Fitting an antibody to a Microvirga BON domain protein

How does an antibody grip a surface where oily side chains, charged groups and exposed backbone lie side by side? This site on a BON domain-containing protein from Microvirga mixes all three, and any polar group that a binder covers needs a partner to replace the water it loses.

The target sequence: MPDLHVLTSNQQPMDQDNNIVLTEVVRPGRGMEYTVTVSIDGTAIAVSGPFLTLDDAVDQANDQAKHYALDPIYFRREQA

The starting antibody Fv: VH: QVQLKESGPGLVAPSQSLSITCTVSGFSITYSAMSWIRQPPGKGLEWLGVIRFLDSTNYNSAFLSRLSISKDNSKSQVFLKMNSLQTDDTAIYYCVRSKSRGLDVWGAGTTVTVSS VL: DVLMTQTPLSLPVSLGDQASISCRSSQSLLASNGDSILEWYLQKPGQSPQLLIYKASNRASGVPDRFSGSGSGTDFTLKINRVEAEDLGLYYCFQPLYTPQTFGGGTKLEIK

The structures and binding effects here are computed predictions and may be mistaken. Antibody residues are marked HC (heavy chain) or LC (light chain), and unmarked residues belong to the target. Numbering is sequential along each chain. Each mutant is built on the current lead and compared with it.

What does HC R52S do in CDR-H2?

Result: The mutant is a poorer predicted binder, so the starting design remains the current lead. Neither can be placed reliably on the target, leaving no contacts to explain the difference.

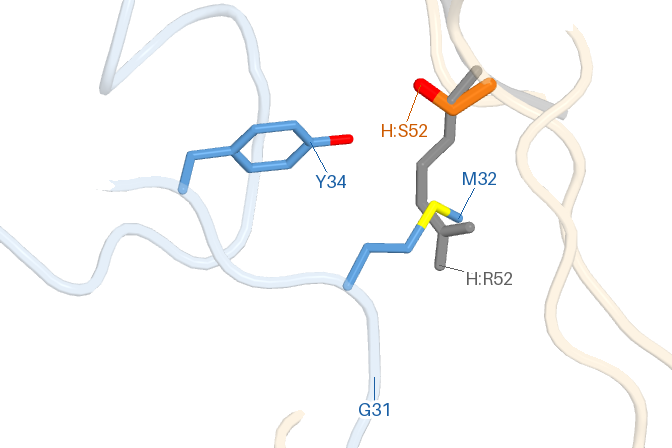
HC R52S near Gly31, Met32 and Tyr34, with the old side chain gray, the new one orange and target residues blue. Each close-up shows one of several predicted models, with close polar atoms joined by dashes; the discussion ignores those that don't recur across predictions.

What about HC S100D in CDR-H3?

Result: It is expected to enhance affinity greatly, and the mutant becomes the current lead. A well-defined complex now appears. HC Asp100 rests against Phe51, Leu52 and Asp56, and hydrogen-bonds to the backbone of Leu52 and Thr53 and to the Thr53 side chain. Its own backbone bonds to Thr53 and Asp56. This network probably outweighs the cost of sitting near the like charge of Asp56.

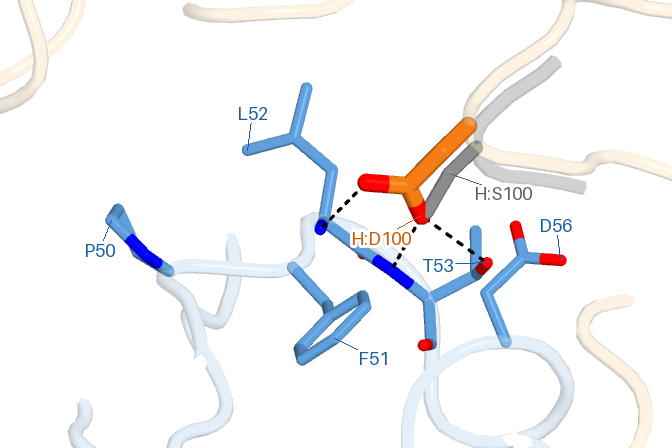
HC S100D beside Phe51, Leu52, Thr53 and Asp56.

How does HC L54I fare in CDR-H2?

Result: This is a far poorer predicted binder, and leucine stays. HC Leu54 touches Val6 and Arg77, whereas isoleucine touches Val6 and Phe75. Branching closer to the backbone may fit badly, though the contacts hardly explain so large a drop.

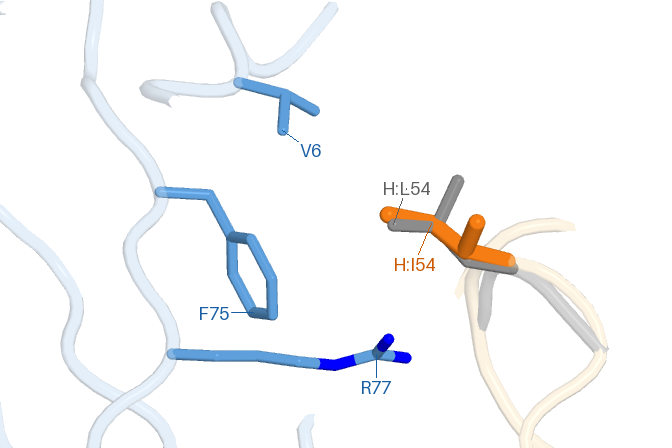
HC L54I with Val6, Phe75 and Arg77.

What follows from LC Y98N in CDR-L3?

Result: Predicted affinity is about the same, and tyrosine is kept. Asparagine preserves the hydrogen bond to Arg30 but gives up the ring's packing there. Next door, LC Thr99 trades a backbone bond with Gly29 for a bond to the Arg30 backbone. The ring appears dispensable.

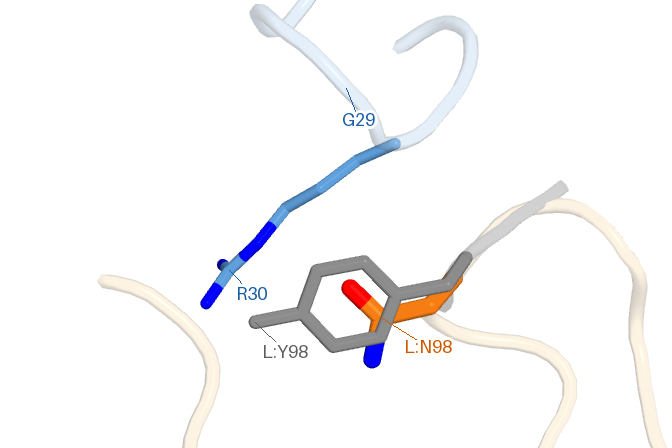
LC Y98N beside Gly29 and Arg30.

What happens with HC D100F?

Result: The mutation is expected to reduce affinity sharply and is dropped. The modelled binding position becomes uncertain. A phenyl ring cannot accept aspartate's hydrogen bonds from Leu52 and Thr53, and its bulk may crowd that loop.

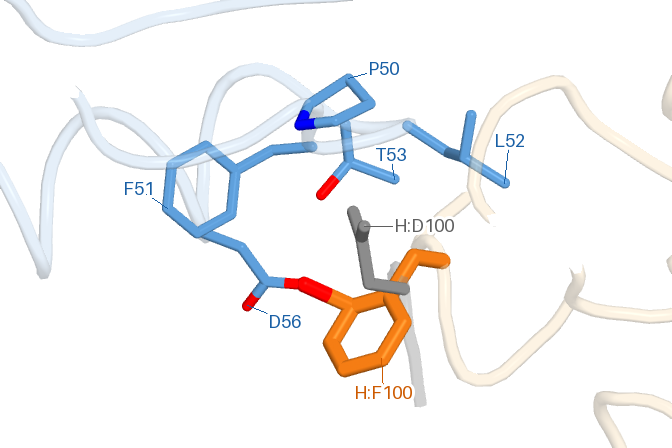
HC D100F near Leu52, Thr53 and Asp56.

And HC K99N, one position earlier in CDR-H3?

Result: The mutant is a much poorer predicted binder, so lysine stays. HC Lys99 forms salt bridges with Asp55 and Asp56 on the target's helix. Short, neutral asparagine cannot replace them, which may be why no dependable complex emerges.

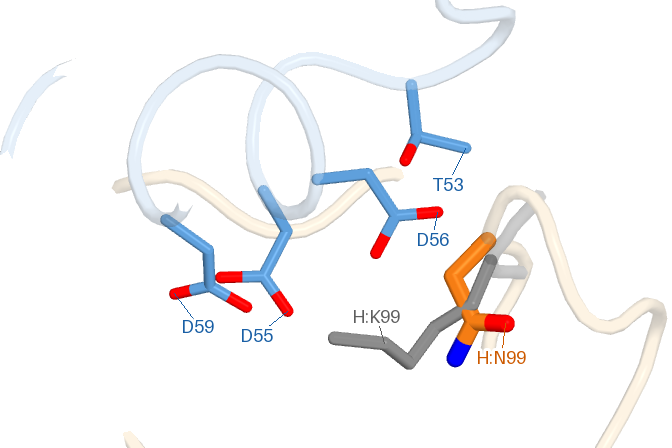
HC K99N with Asp55, Asp56 and Asp59.

What does LC T99E do in CDR-L3?

Result: It is expected to enhance affinity and joins HC S100D in the current lead. The backbone hydrogen bond with Gly29 persists, and the longer side chain now lies against Arg30 and Gly31. Its negative charge may also suit Arg30, although no salt bridge is modelled. The gain comes despite HC Phe53 and HC Leu54 losing their contacts with Arg77.

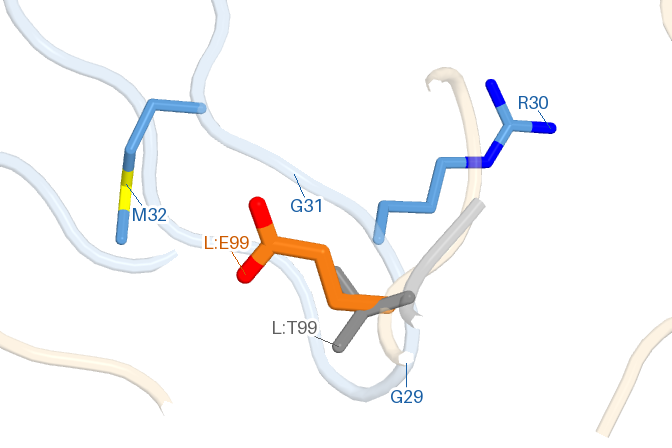
LC T99E alongside Gly29, Arg30 and Gly31.

What if HC D100S now restores the starting serine?

Result: This is a poorer predicted binder, and aspartate is retained. Serine still bonds to the backbone of Leu52 and Thr53, and to Asp56, but loses aspartate's packing and its other bonds to Thr53. Elsewhere, HC Ser32 loses a hydrogen bond to Asp55, and LC Glu99 comes away from Arg30. Serine seems to do only part of the job.

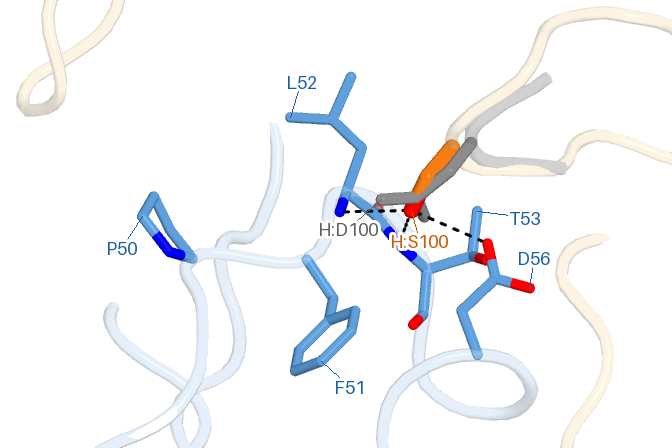
HC D100S beside Leu52, Thr53 and Asp56.

How does HC F53I play out in CDR-H2?

Result: It is expected to reduce affinity substantially and is set aside. HC Phe53 nestles among Leu4, Val6, Leu54 and Phe75, while the isoleucine mutant has no reliable placement. This hydrophobic patch probably needs the ring's reach and broad face.

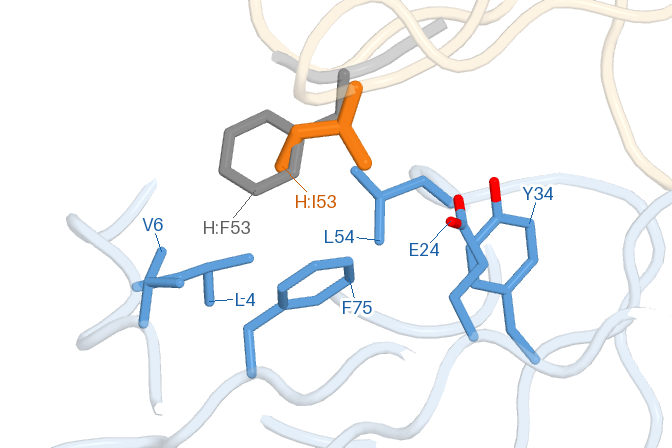
HC F53I among Leu4, Val6, Leu54 and Phe75.

What comes of HC K99T?

Result: The mutant is a far poorer predicted binder, and the current lead stands. Threonine only grazes Thr53 and Asp56, and the salt bridges vanish. As with asparagine, lost charge and length are the likely cause.

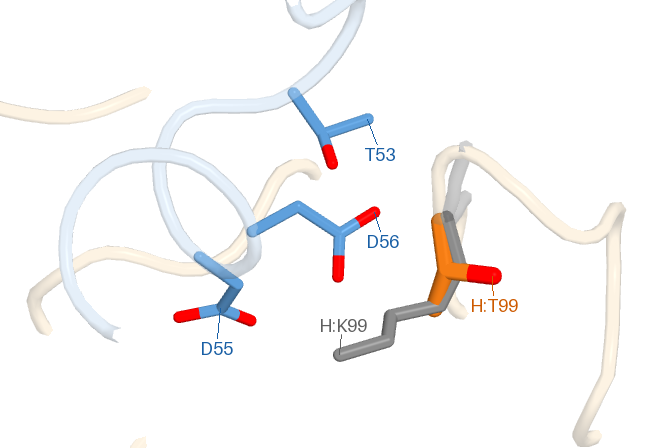
HC K99T near Thr53, Asp55 and Asp56.

How does HC K99R compare?

Result: Affinity is expected to stay about level, and lysine remains. Arginine leans on Asp55 and forms salt bridges with Asp56 and Asp59. A long, positive side chain seems to matter more than which aspartates it pairs with.

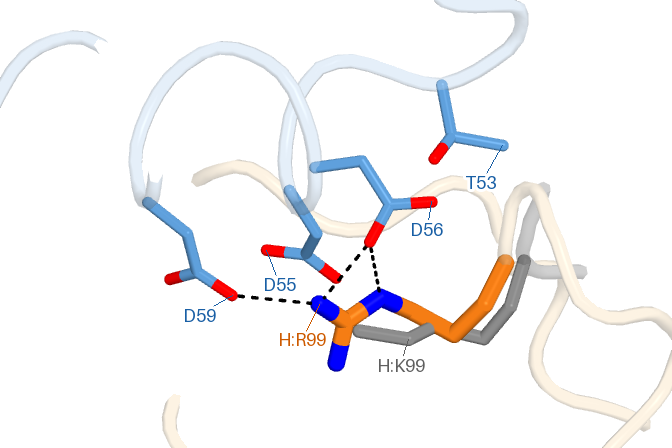
HC K99R with Asp55, Asp56 and Asp59.

What does HC Y31S do in CDR-H1?

Result: It is expected to reduce affinity and is not kept. HC Tyr31 contacts Met1, Leu4, Leu54, Asp55 and Val58, and hydrogen-bonds to the backbone of Pro2 and Leu4. Serine keeps Leu54 and bonds to Asp55, which loses its salt bridge to HC Lys99. Reduced nonpolar contact may contribute.

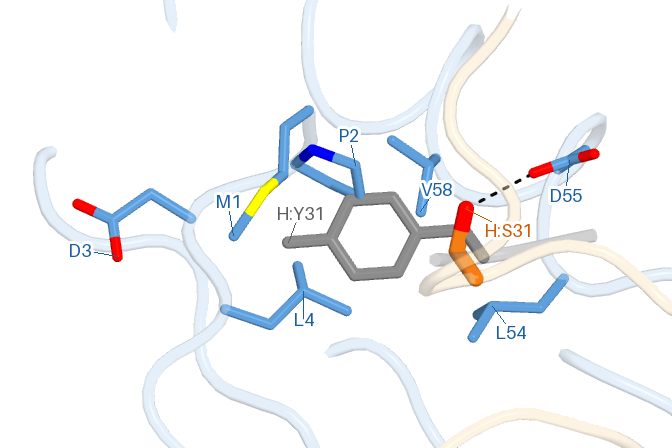
HC Y31S near Met1, Leu4, Leu54 and Asp55.

And HC Y31L at the same position?

Result: This too is a poorer predicted binder, so tyrosine stays. Leucine touches Pro2, Leu54 and Val58 but makes no hydrogen bond, suggesting that hydrophobic contact alone is insufficient here.

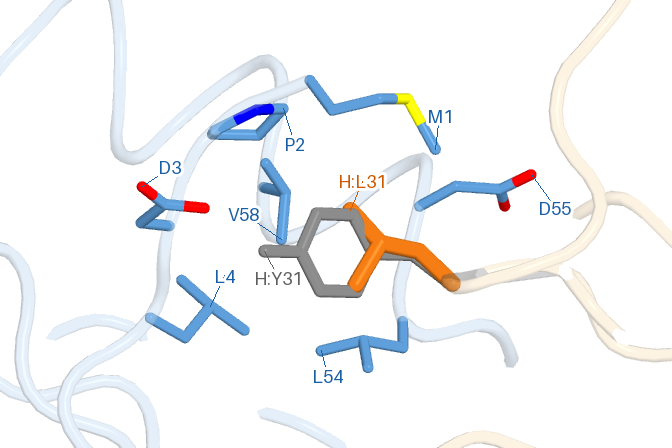
HC Y31L beside Pro2, Leu54 and Val58.

What follows from HC R52P in CDR-H2?

Result: The mutant is a far poorer predicted binder, and arginine is kept. In the current lead, HC Arg52 lies against Met32, but with proline the antibody has no dependable position on the target. Like the serine tried earlier, proline lacks arginine's reach, and its rigid ring may also distort the loop.

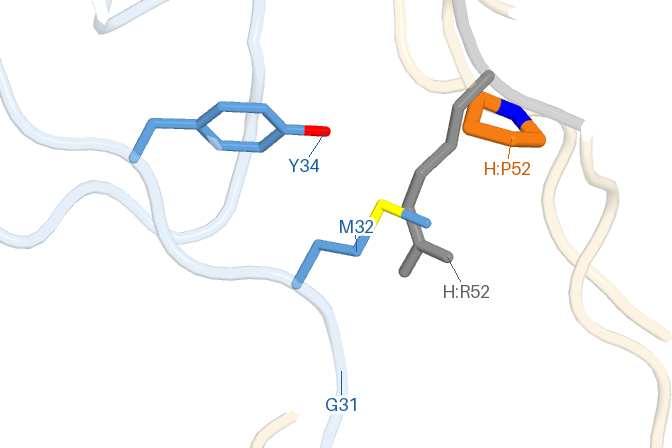
HC R52P near Gly31, Met32 and Tyr34.

What happens with LC E99V?

Result: The mutation is expected to reduce affinity, and glutamate is retained. Valine preserves the Gly29 backbone bond and the contact with Arg30, but no longer reaches Gly31. Like the original threonine, it is short, branched and neutral, so either shape or charge could be responsible.

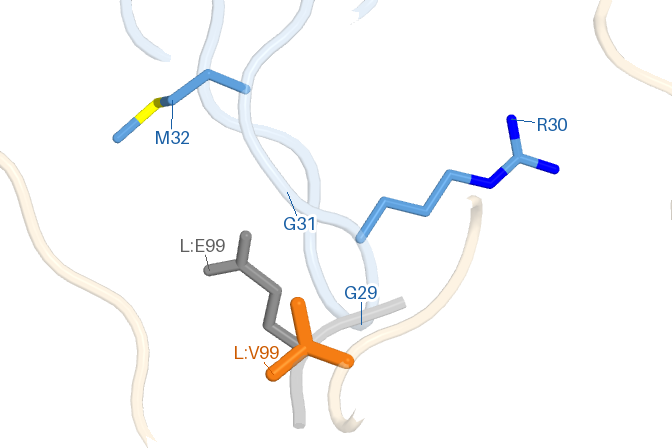
LC E99V alongside Gly29, Arg30 and Gly31.

How does LC A31L fare in CDR-L1?

Result: The mutant is a better predicted binder and becomes the current lead. Alanine makes no consistent contact with the target, whereas leucine reaches Pro50 and Leu52. LC Leu97 also settles against Arg30. Covering more nonpolar surface plausibly explains the gain.

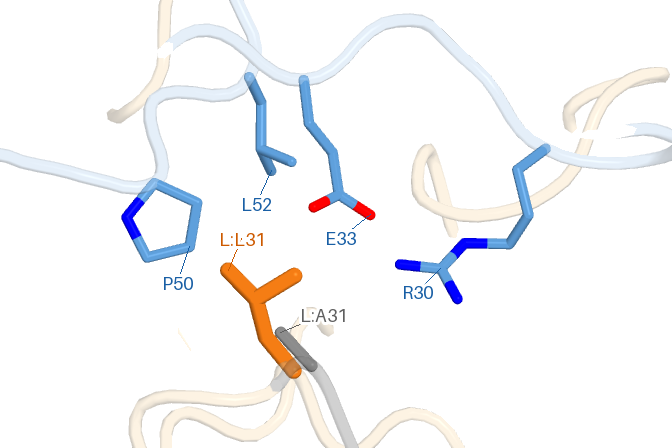
LC A31L with Arg30, Pro50 and Leu52.

What does HC Y31T do?

Result: Predicted affinity is essentially unchanged, and the current lead keeps tyrosine. Threonine holds on to Met1 and Leu54, gives up Leu4 and Val58, and hydrogen-bonds to Asp55. Its methyl and hydroxyl together may offer what serine and leucine each supply only in part. Yet HC Lys99 loses its salt bridges and HC Asp100 a backbone bond to Thr53, so the contacts do not fully explain the tie.

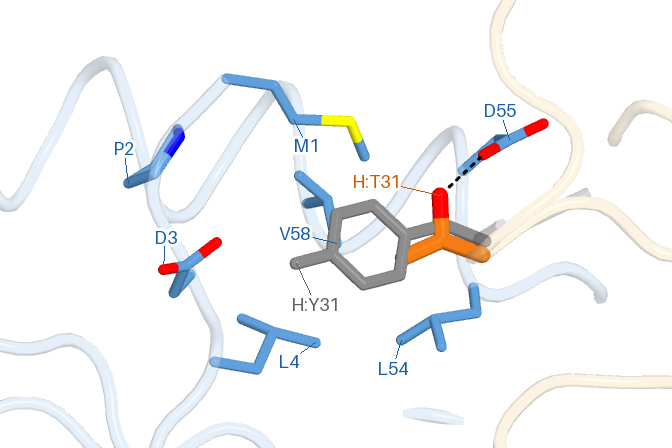
HC Y31T near Met1, Leu4, Leu54 and Asp55.

The best design overall combines HC S100D, LC T99E and LC A31L, and is a far better predicted binder than the start, with a confidently modelled interface.

Its sequence: VH: QVQLKESGPGLVAPSQSLSITCTVSGFSITYSAMSWIRQPPGKGLEWLGVIRFLDSTNYNSAFLSRLSISKDNSKSQVFLKMNSLQTDDTAIYYCVRSKDRGLDVWGAGTTVTVSS VL: DVLMTQTPLSLPVSLGDQASISCRSSQSLLLSNGDSILEWYLQKPGQSPQLLIYKASNRASGVPDRFSGSGSGTDFTLKINRVEAEDLGLYYCFQPLYEPQTFGGGTKLEIK

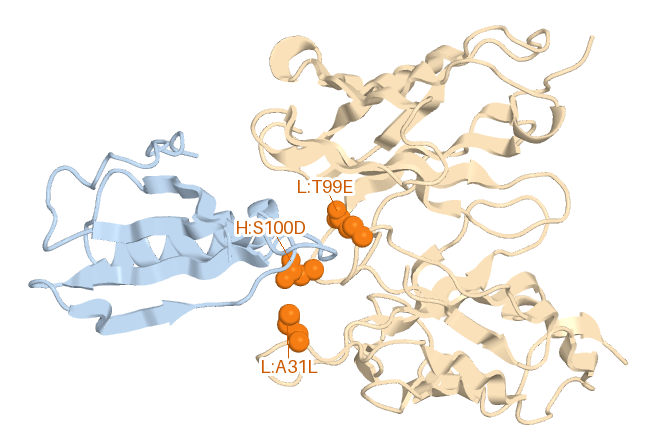
The whole final complex, with the target pale blue, the binder pale orange and side chains that differ from the start as orange spheres.

So what does this target want? In CDR-H3, the predictions favor aspartate at HC 100 to hydrogen-bond with Leu52 and Thr53, and lysine or arginine at HC 99 facing the acidic helix. In CDR-H2, they favor HC Arg52 against Met32, aromatic HC Phe53 in the hydrophobic patch, and HC Leu54 on Val6. HC 31 does best with tyrosine or threonine, which combine packing with a hydrogen bond.

On the light chain, the predictions favor LC Leu31 over Pro50 and Leu52, and LC Glu99 along the loop from Gly29 to Gly31, while LC 98 accepts tyrosine or asparagine. They argue against short, neutral residues at HC 99 or LC 99, serine or phenylalanine at HC 100, serine or proline at HC 52, and serine or leucine at HC 31. Even swapping one hydrophobic residue for another deserves caution, since isoleucine at HC 53 or HC 54 is expected to reduce affinity greatly.